Engineer: A phenylalanine lies among aliphatic and charged side chains on the strands of our target, a DUF2948 domain-containing protein from Alphaproteobacteria.

Target sequence: MVNKIKNKKINDNNYFPLKLRAEDDKDLEVLSECLFESVCLEREMKFLKEEKTFLMCFDRFTWEISGLSSEKLLQVQCILQVDYVNSVLADGLFKSNVNPLYSLISIAYSEKYLIFSFDRGAALTLEISKLRLFIEDIGNPIWPATVPSRKKGISI

Starting 73-residue minibinder: MYIATIRVLEGGEIYPLPMPVDNEDDFNALKATDDIDELIDLLREIAPDDDDLVEVLSNFDDDDDYRINFVEF

This is the structural model for those sequences.
């Protein structure tokens, strides 16, 4: 392993890695707020059909420690696991001639559908038999490559 | 579930992510690897059908870097 990754570490005493298990609507609301405008790539999405598991990587903003100050906002990679997934329907994603990089707007759950809504009207609809998600920050936070929108009034 | 994520930082290529790992021994072996040649050898043993990742990693030069992260859910 090349040690260059360790040299990119940002020392922020207020940062505490996200680790959340979401099993109800309140947990999901918190998770959706933590992932607002997080960046994901189509190549970092994987449906494990045999395990009924959907995996996604995000580069999320650290909304929970920055408050409303964009000057303190960092970006950190995280992994999301969705359990009990029977099927995945993609709309506006996985097209060979478009930008494969998407910004997450929201995660919503109704009856048996977990819906990830992205910018440009793209969406992933997961048919689930039970609500259970895990998310964990991985690696170290860095200065953001993209400045997020602050006008939506999102609070964590 | 044991999950490994690998990003190649030059060129922005990401292959394949996320990667499930079947058992704890393989997961711990991946975590202990600190050399890209050893990582490639181990990946050929653990995920023999994942040729895309091995091909990407084997094309590193001295200025390339990669980031591998591990999580257990």
């Amino acid at each position: 392993m090349v040690n260059k990754i360790k040299n990119k570490k940002i020392n922020d005493n207020n940062y505490f890695p996200l680790k959340l298990r979401a099993e109800d609507d309140k947990d999901l609301e918190v998770l959706s707020e933590c992932l607002f405008e997080s960046v994901c790539l189509e190549r970092e999405m994987k449906f494990l059909k045999e395990e009924k598991t959907f995996l996604m990587c995000f580069d999320r903003f650290t909304w929970e420690i920055s408050g409303l100050s964009s000057e303190k906002l960092l970006q950190v990679q995280c992994i999301l696991q969705v359990d009990y997934v029977n099927s995945v329907l993609a709309d506006g994603l996985f097209k060979s001639n478009v930008n494969p990089l998407y910004s997450l707007i929201s995660i919503a759950y109704s009856e048996k559908y977990l819906i990830f809504s992205f910018d440009r009207g793209a969406a992933l609809t997961l048919e689930i038999s039970k609500l259970r998600l895990f998310i964990e920050d991985i690696g170290n936070p860095i200065w953001p490559a993209t400045v997020p929108s602050r006008k939506k009034g999102i609070s964590i | 579930m044991y999950i490994a994520t690998i990003r190649v930082l030059e060129g922005g290529e990401i292959y394949p992510l996320p990667m499930p790992v079947d058992n704890e021994d393989d997961f711990n072996a991946l975590k202990a690897t600190d050399d890209i040649d050893e990582l490639i050898d181990l990946l050929r043993e653990i995920a023999p059908d994942d040729d895309d990742l091995v091909e990407v990693l084997s094309n590193f030069d001295d200025d390339d870097d990669y980031r591998i992260n591990f999580v257990e859910f």

Analyst: Every verdict on binding, like every structure here, comes from computation rather than measurement. That phenylalanine is target F134, which meets binder F73. Each trial is compared with the parent, the best design so far.

Engineer: Is L17R with T33L and R67W deleterious to binding?

Analyst: Yes, it is predicted to be. In the parent, strand residue L17 touches target E44, R67 grazes target Q77, and loop residue T33 has no steady partner. The variant cannot be placed reliably, so the cause is unresolved.

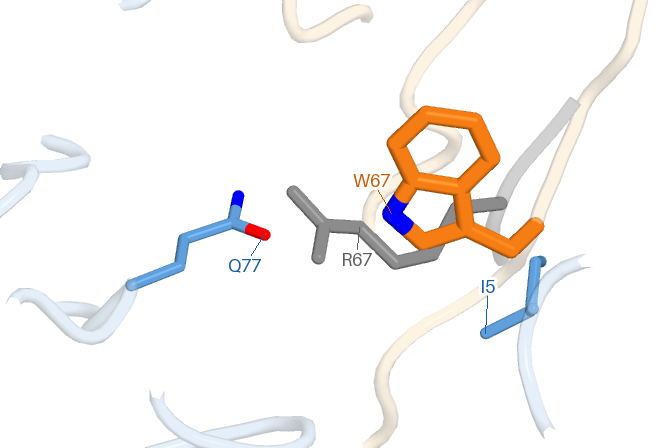
R67W on the parent's pose near target I5 and Q77, with the old side chain gray, the new orange and target residues blue. Only one of the repeated predictions is pictured each time, with dashes for its possible hydrogen bonds; the text goes by what most predictions agree on, which may be fewer bonds.

Engineer: Sort M1H, V71Y and F73V together: stronger binder, weaker binder, or no change.

Analyst: A much weaker predicted binder, with no dependable pose. All three are strand positions: M1 meets target L48, E51 and T53; V71 meets target I79 and E136; F73 spans target I79, Q81 and F134 through E136. Disrupted hydrophobic packing is plausible, though no substitution is isolated.

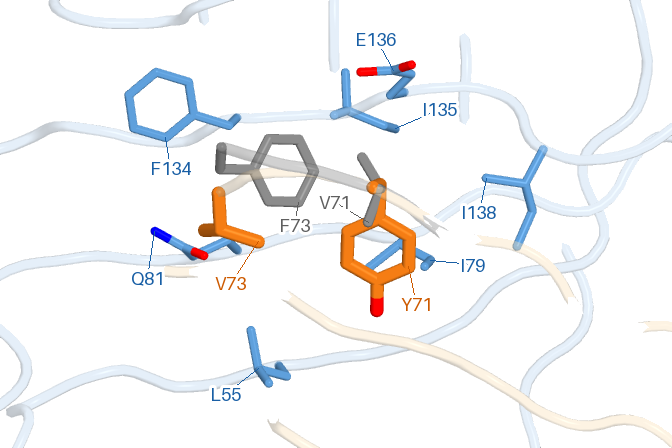
V71Y and F73V on the parent's pose, near target I79, F134 and E136.

Engineer: Choose a label for I3P, D34E and R67I: beneficial, detrimental, or neutral.

Analyst: Strongly detrimental in the prediction, and the pose is uncertain. Binder I3 rests against target L55 and I79, whereas loop residue D34 and R67 contribute little contact. Proline lacks a backbone NH and could disturb the first strand.

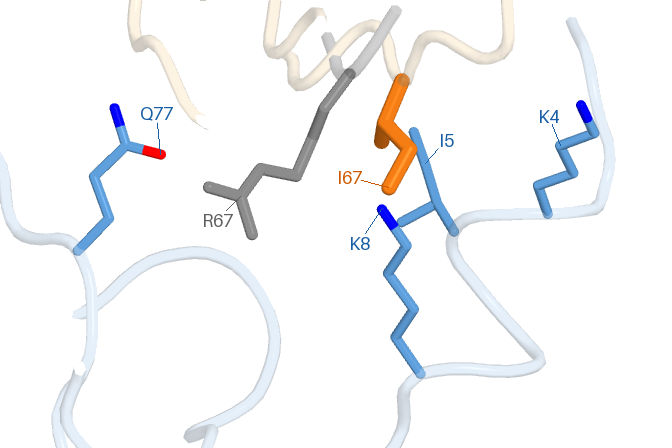
R67I on the parent's pose, near target K4, I5 and Q77.

Engineer: Is Y15Q with T33W and D62E deleterious?

Analyst: Yes, severely, as modelled. Y15, on the second strand, lies against target R43; the two loop positions lack steady contacts. Losing a ring against arginine may matter, but no trustworthy pose confirms it.

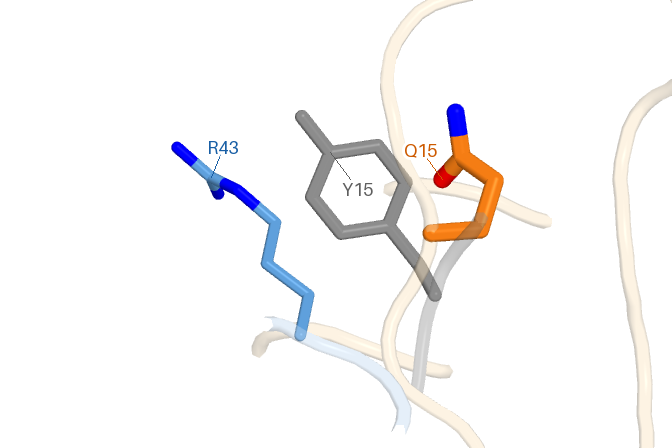
Y15Q beside target R43.

Engineer: Stronger, weaker or unchanged with L9K, Y66F and F73L?

Analyst: Much weaker by prediction, with no settled placement. Among these strand residues, L9 has no steady partner and Y66 only brushes target V2. Leucine may cover less of the patch under F73, although the other substitutions could contribute.

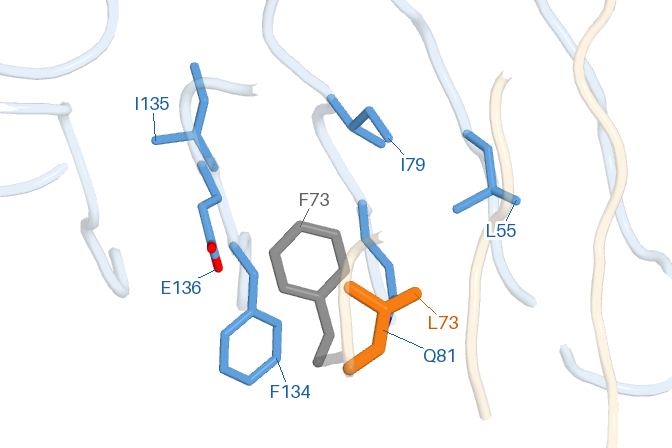
F73L on the parent's pose, near target I79, Q81 and F134.

Engineer: Which label fits D22K, D62S and D65Q?

Analyst: Highly beneficial in the prediction, and this becomes the parent. All sit in loops. K22 newly grazes target E51, position 62 stays unpartnered, and position 65 trades target K4 for a light touch on I156. The pose shifts: binder R7 gains target I156 and a hydrogen bond to the S155 backbone, while binder I14 reaches target I154. Shedding negative charge may help this acidic binder approach the target's carboxylates.

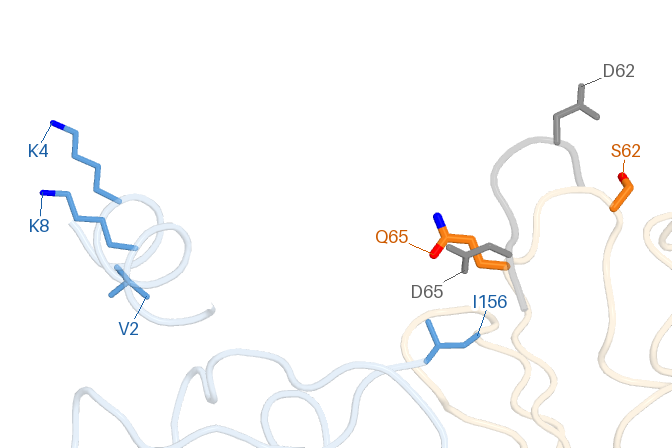
D65Q and D62S with target V2, K4, K8 and I156.

Engineer: Is P18I with T33L and R67N deleterious?

Analyst: No, it is predicted to be advantageous, and all three carry forward. Where the parent's P18 touches only target E44, I18 adds L55, M56, C57 and a backbone hydrogen bond to K46. Replacing proline frees an NH, which may suit this strand. Binder L33 gains a backbone hydrogen bond to target K4. N67 hydrogen-bonds to target Q77 instead of the I156 backbone, and touches I5 and I156. The credit cannot be divided.

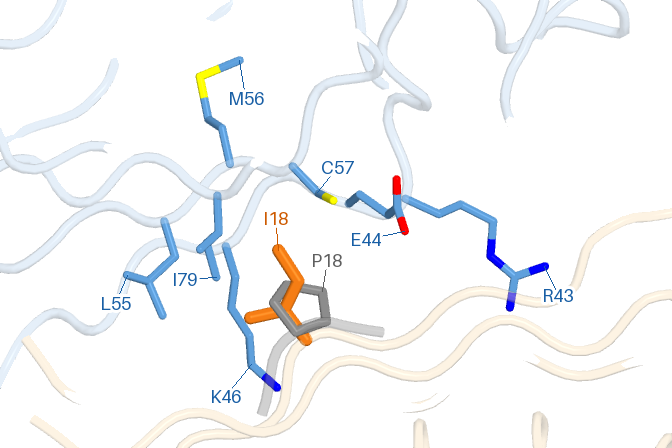
P18I with target E44, K46, L55, M56 and C57.

Engineer: Which bin takes L39I: stronger, weaker, or no change?

Analyst: No appreciable predicted change, so the parent stays. This helix position loses its contact with target K4, suggesting that contact matters little.

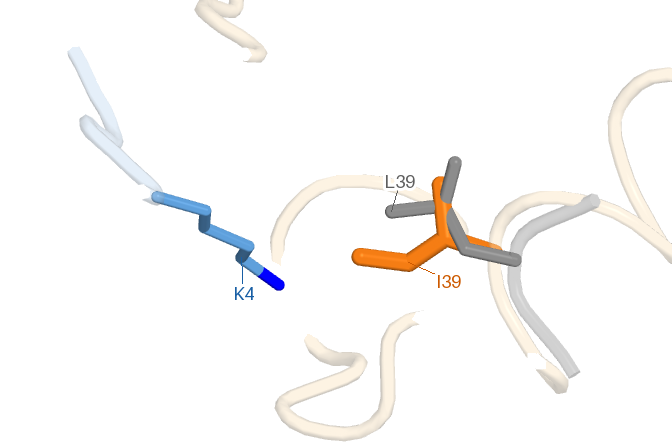
L39I near target K4.

Engineer: Choose a label for F73Y.

Analyst: Strongly detrimental, as computed. Tyrosine keeps most neighbours and hydrogen-bonds to the target's I79 backbone, but loses I135. Binder I18 also loses target C57 and its bond to K46. Accommodating the hydroxyl may cost more than its hydrogen bond returns.

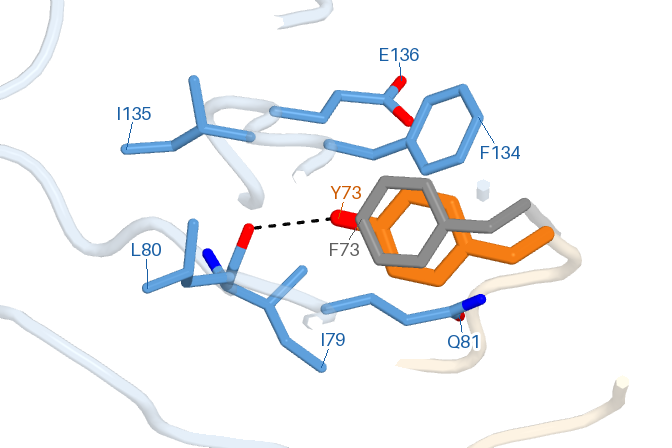
F73Y among target I79, Q81, F134 and I135.

Engineer: Is F73Q deleterious?

Analyst: Yes, predicted binding falls. Glutamine makes the same backbone bond but keeps packing only with target Q81, and binder I18 again loses contacts. Tyrosine fares worse despite its ring, so lost aromatic surface cannot explain both; a polar group here may be the shared problem.

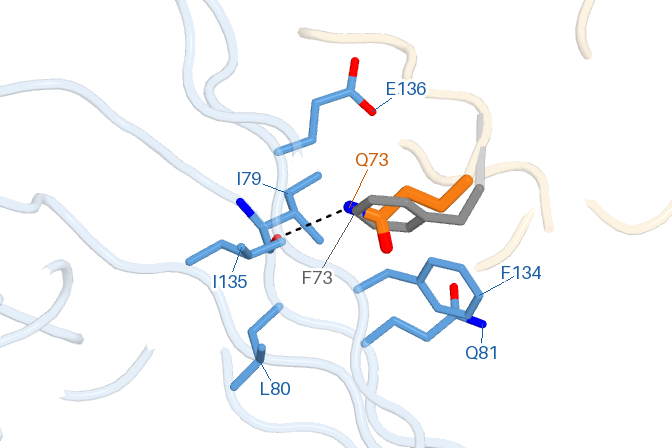
F73Q among target I79, Q81 and F134.

Engineer: Sort D52R: stronger, weaker, or no change.

Analyst: A much weaker predicted binder. This helix residue swaps a salt bridge with target K46 for one with target E136, in a different pose. Reversing the charge probably undermines the original docking.

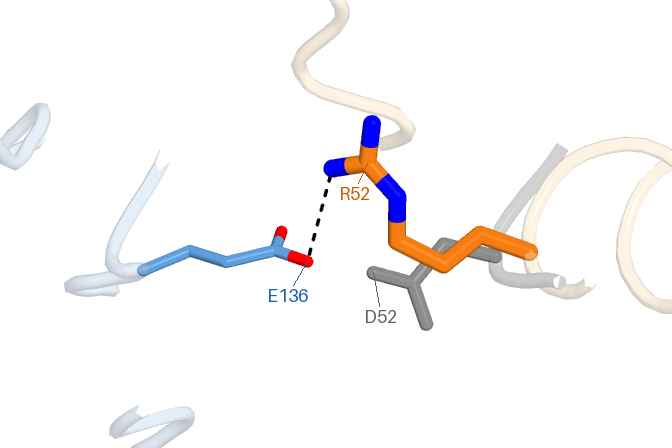
D52R near target E136, with the parent laid onto the new pose.

Engineer: What label do M1Y, I18H and N69R get?

Analyst: Strongly detrimental by prediction, leaving no reliable pose. In the parent, M1 covers target L48, I18 covers target L55 through C57, and N69, on the third strand, hydrogen-bonds to target Q77 and touches I138. Bulkier, more polar replacements may fit poorly, but none is singled out.

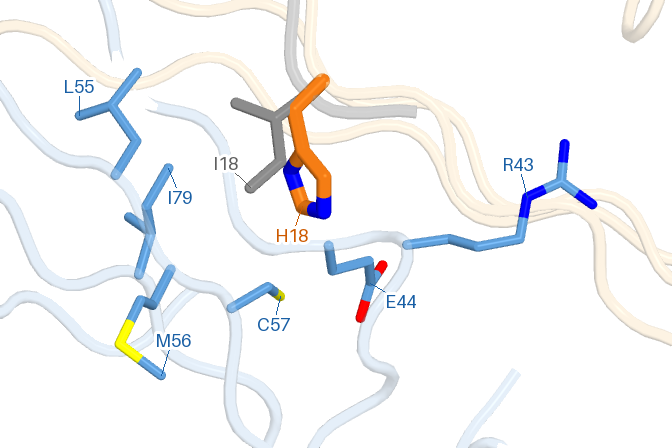
I18H on the parent's pose, near target E44, L55 and C57.

Engineer: Is T5V with I14Y and L30I deleterious?

Analyst: Yes, the predicted loss is large. Strand position 5 moves from target I138 to L55, position 14 leaves target I154 and I156 for a backbone hydrogen bond to R132, and helix position 30 loses its backbone bond to target K4. The whole binder docks differently, which obscures the cause.

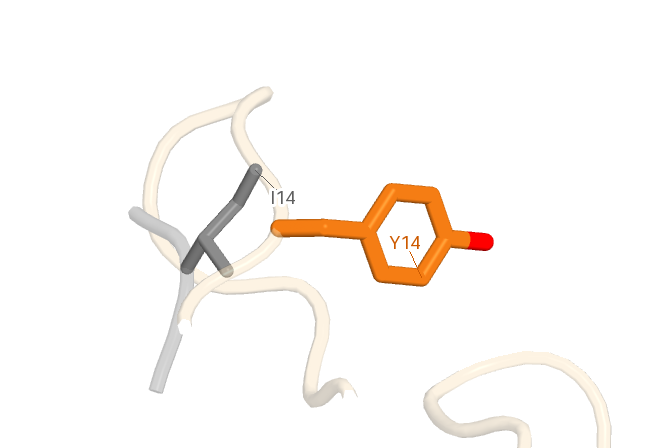
I14Y, with the parent laid onto the new pose.

Engineer: Stronger, weaker or unchanged with I3L, I14Y and L33A?

Analyst: Weaker, as modelled. In a shifted pose, L3 keeps target I79 but loses L55, while Y14 and A33 hold no steady contacts. Binder I18 gains target I79, apparently too little compensation. I14Y appears in both this setback and the previous one, though never alone.

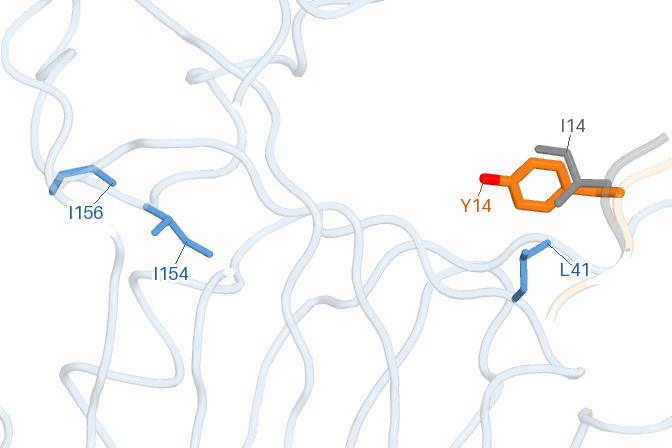
I14Y with target L41, I154 and I156.

Engineer: Beneficial, detrimental or neutral for I3F?

Analyst: Strongly detrimental in the prediction. The ring keeps target L55 but exchanges I79 for Q81, and new contacts appear near the target's N-terminus. Compact isoleucine probably fits better between target L55 and I79.

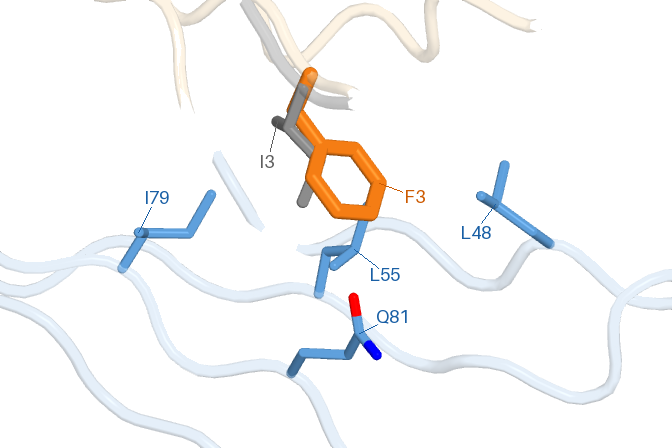
I3F with target L48, L55, I79 and Q81.

Engineer: Is L53A deleterious?

Analyst: No, it is computed to be advantageous and is kept. Neither side chain at this helix position steadily touches the target. However, binder D50 and D52 gain salt bridges to target K46 and R43 respectively, and I14 reaches target L41, while I18 loses its backbone bond to target K46. A smaller residue may let the helix settle differently.

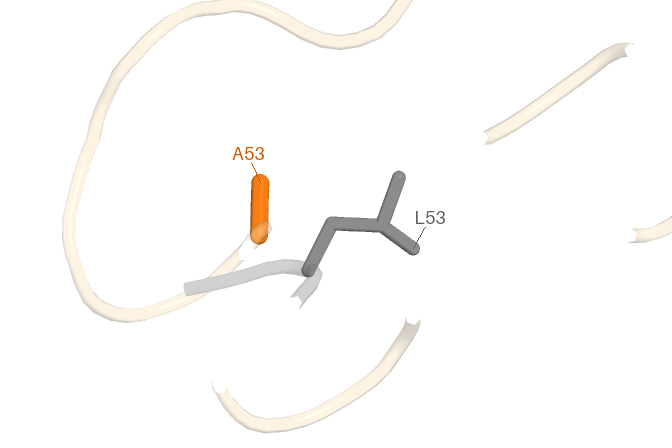
L53A in the binder.

Engineer: Which bin takes I6A?

Analyst: Much weaker predicted binding, in a different pose. This strand position has no steady target contact before or after, so contacts offer no explanation. Isoleucine may support the binder's own fold.

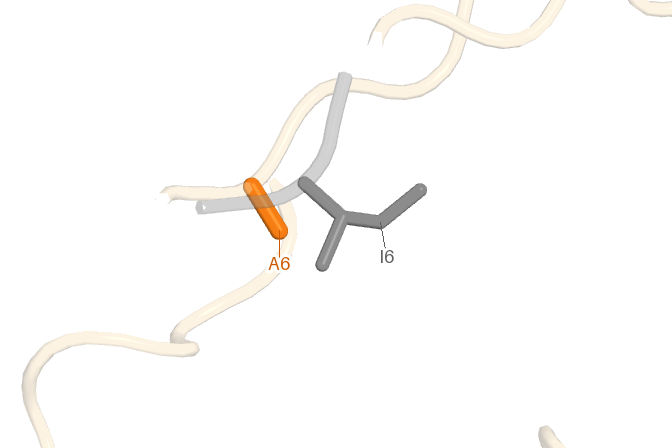
I6A, with the parent laid onto the new pose.

Engineer: Choose a label for I14L.

Analyst: Strongly detrimental, as predicted. Isoleucine touches target L41, I154 and I156; leucine holds none, and the binder docks differently. The two are isomers, so shape, perhaps isoleucine's strand-friendly beta branching, seems to count.

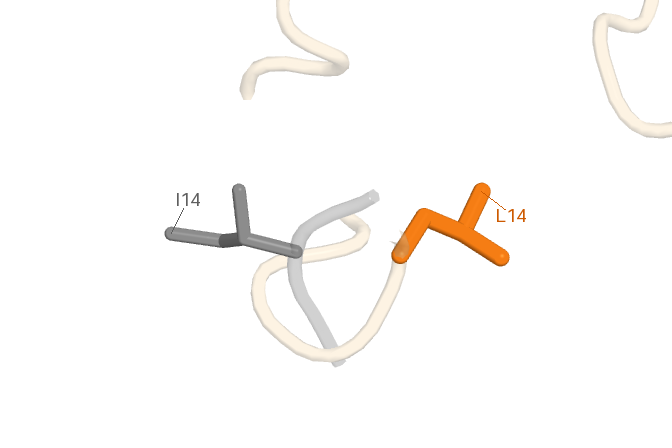
I14L, with the parent laid onto the new pose.

Engineer: Which design is best overall?

Analyst: The one carrying P18I, D22K, T33L, L53A, D62S, D65Q and R67N. It is predicted to bind far better than the start, with a confidently modelled interface.

Its sequence: MYIATIRVLEGGEIYPLIMPVKNEDDFNALKALDDIDELIDLLREIAPDDDDAVEVLSNFDSDDQYNINFVEF

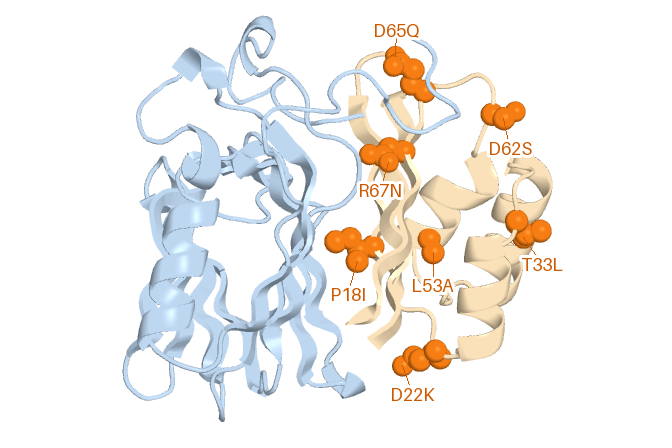
The final complex, target pale blue and binder pale orange, with side chains that differ from the start as orange spheres.

Engineer: What does this target want from a binder?

Analyst: The predictions favor precisely shaped hydrophobic side chains on strands: F73 against target I79 and F134, I3 against target L55 and I79, and I14 against target L41, I154 and I156. Support for binder M1, I18 and the hydrogen-bonding N67 comes only from grouped substitutions.

Around that core they favor fewer loop aspartates and matched charges: R7 with target E44 and D59, K22 with target E51, D50 with target K46, and D52 and E55 with target R43. Away from the contacts, they prefer alanine at 53 and isoleucine at 6. They disfavor polar groups at 73, a ring at 3, arginine at 52, and even leucine at 14.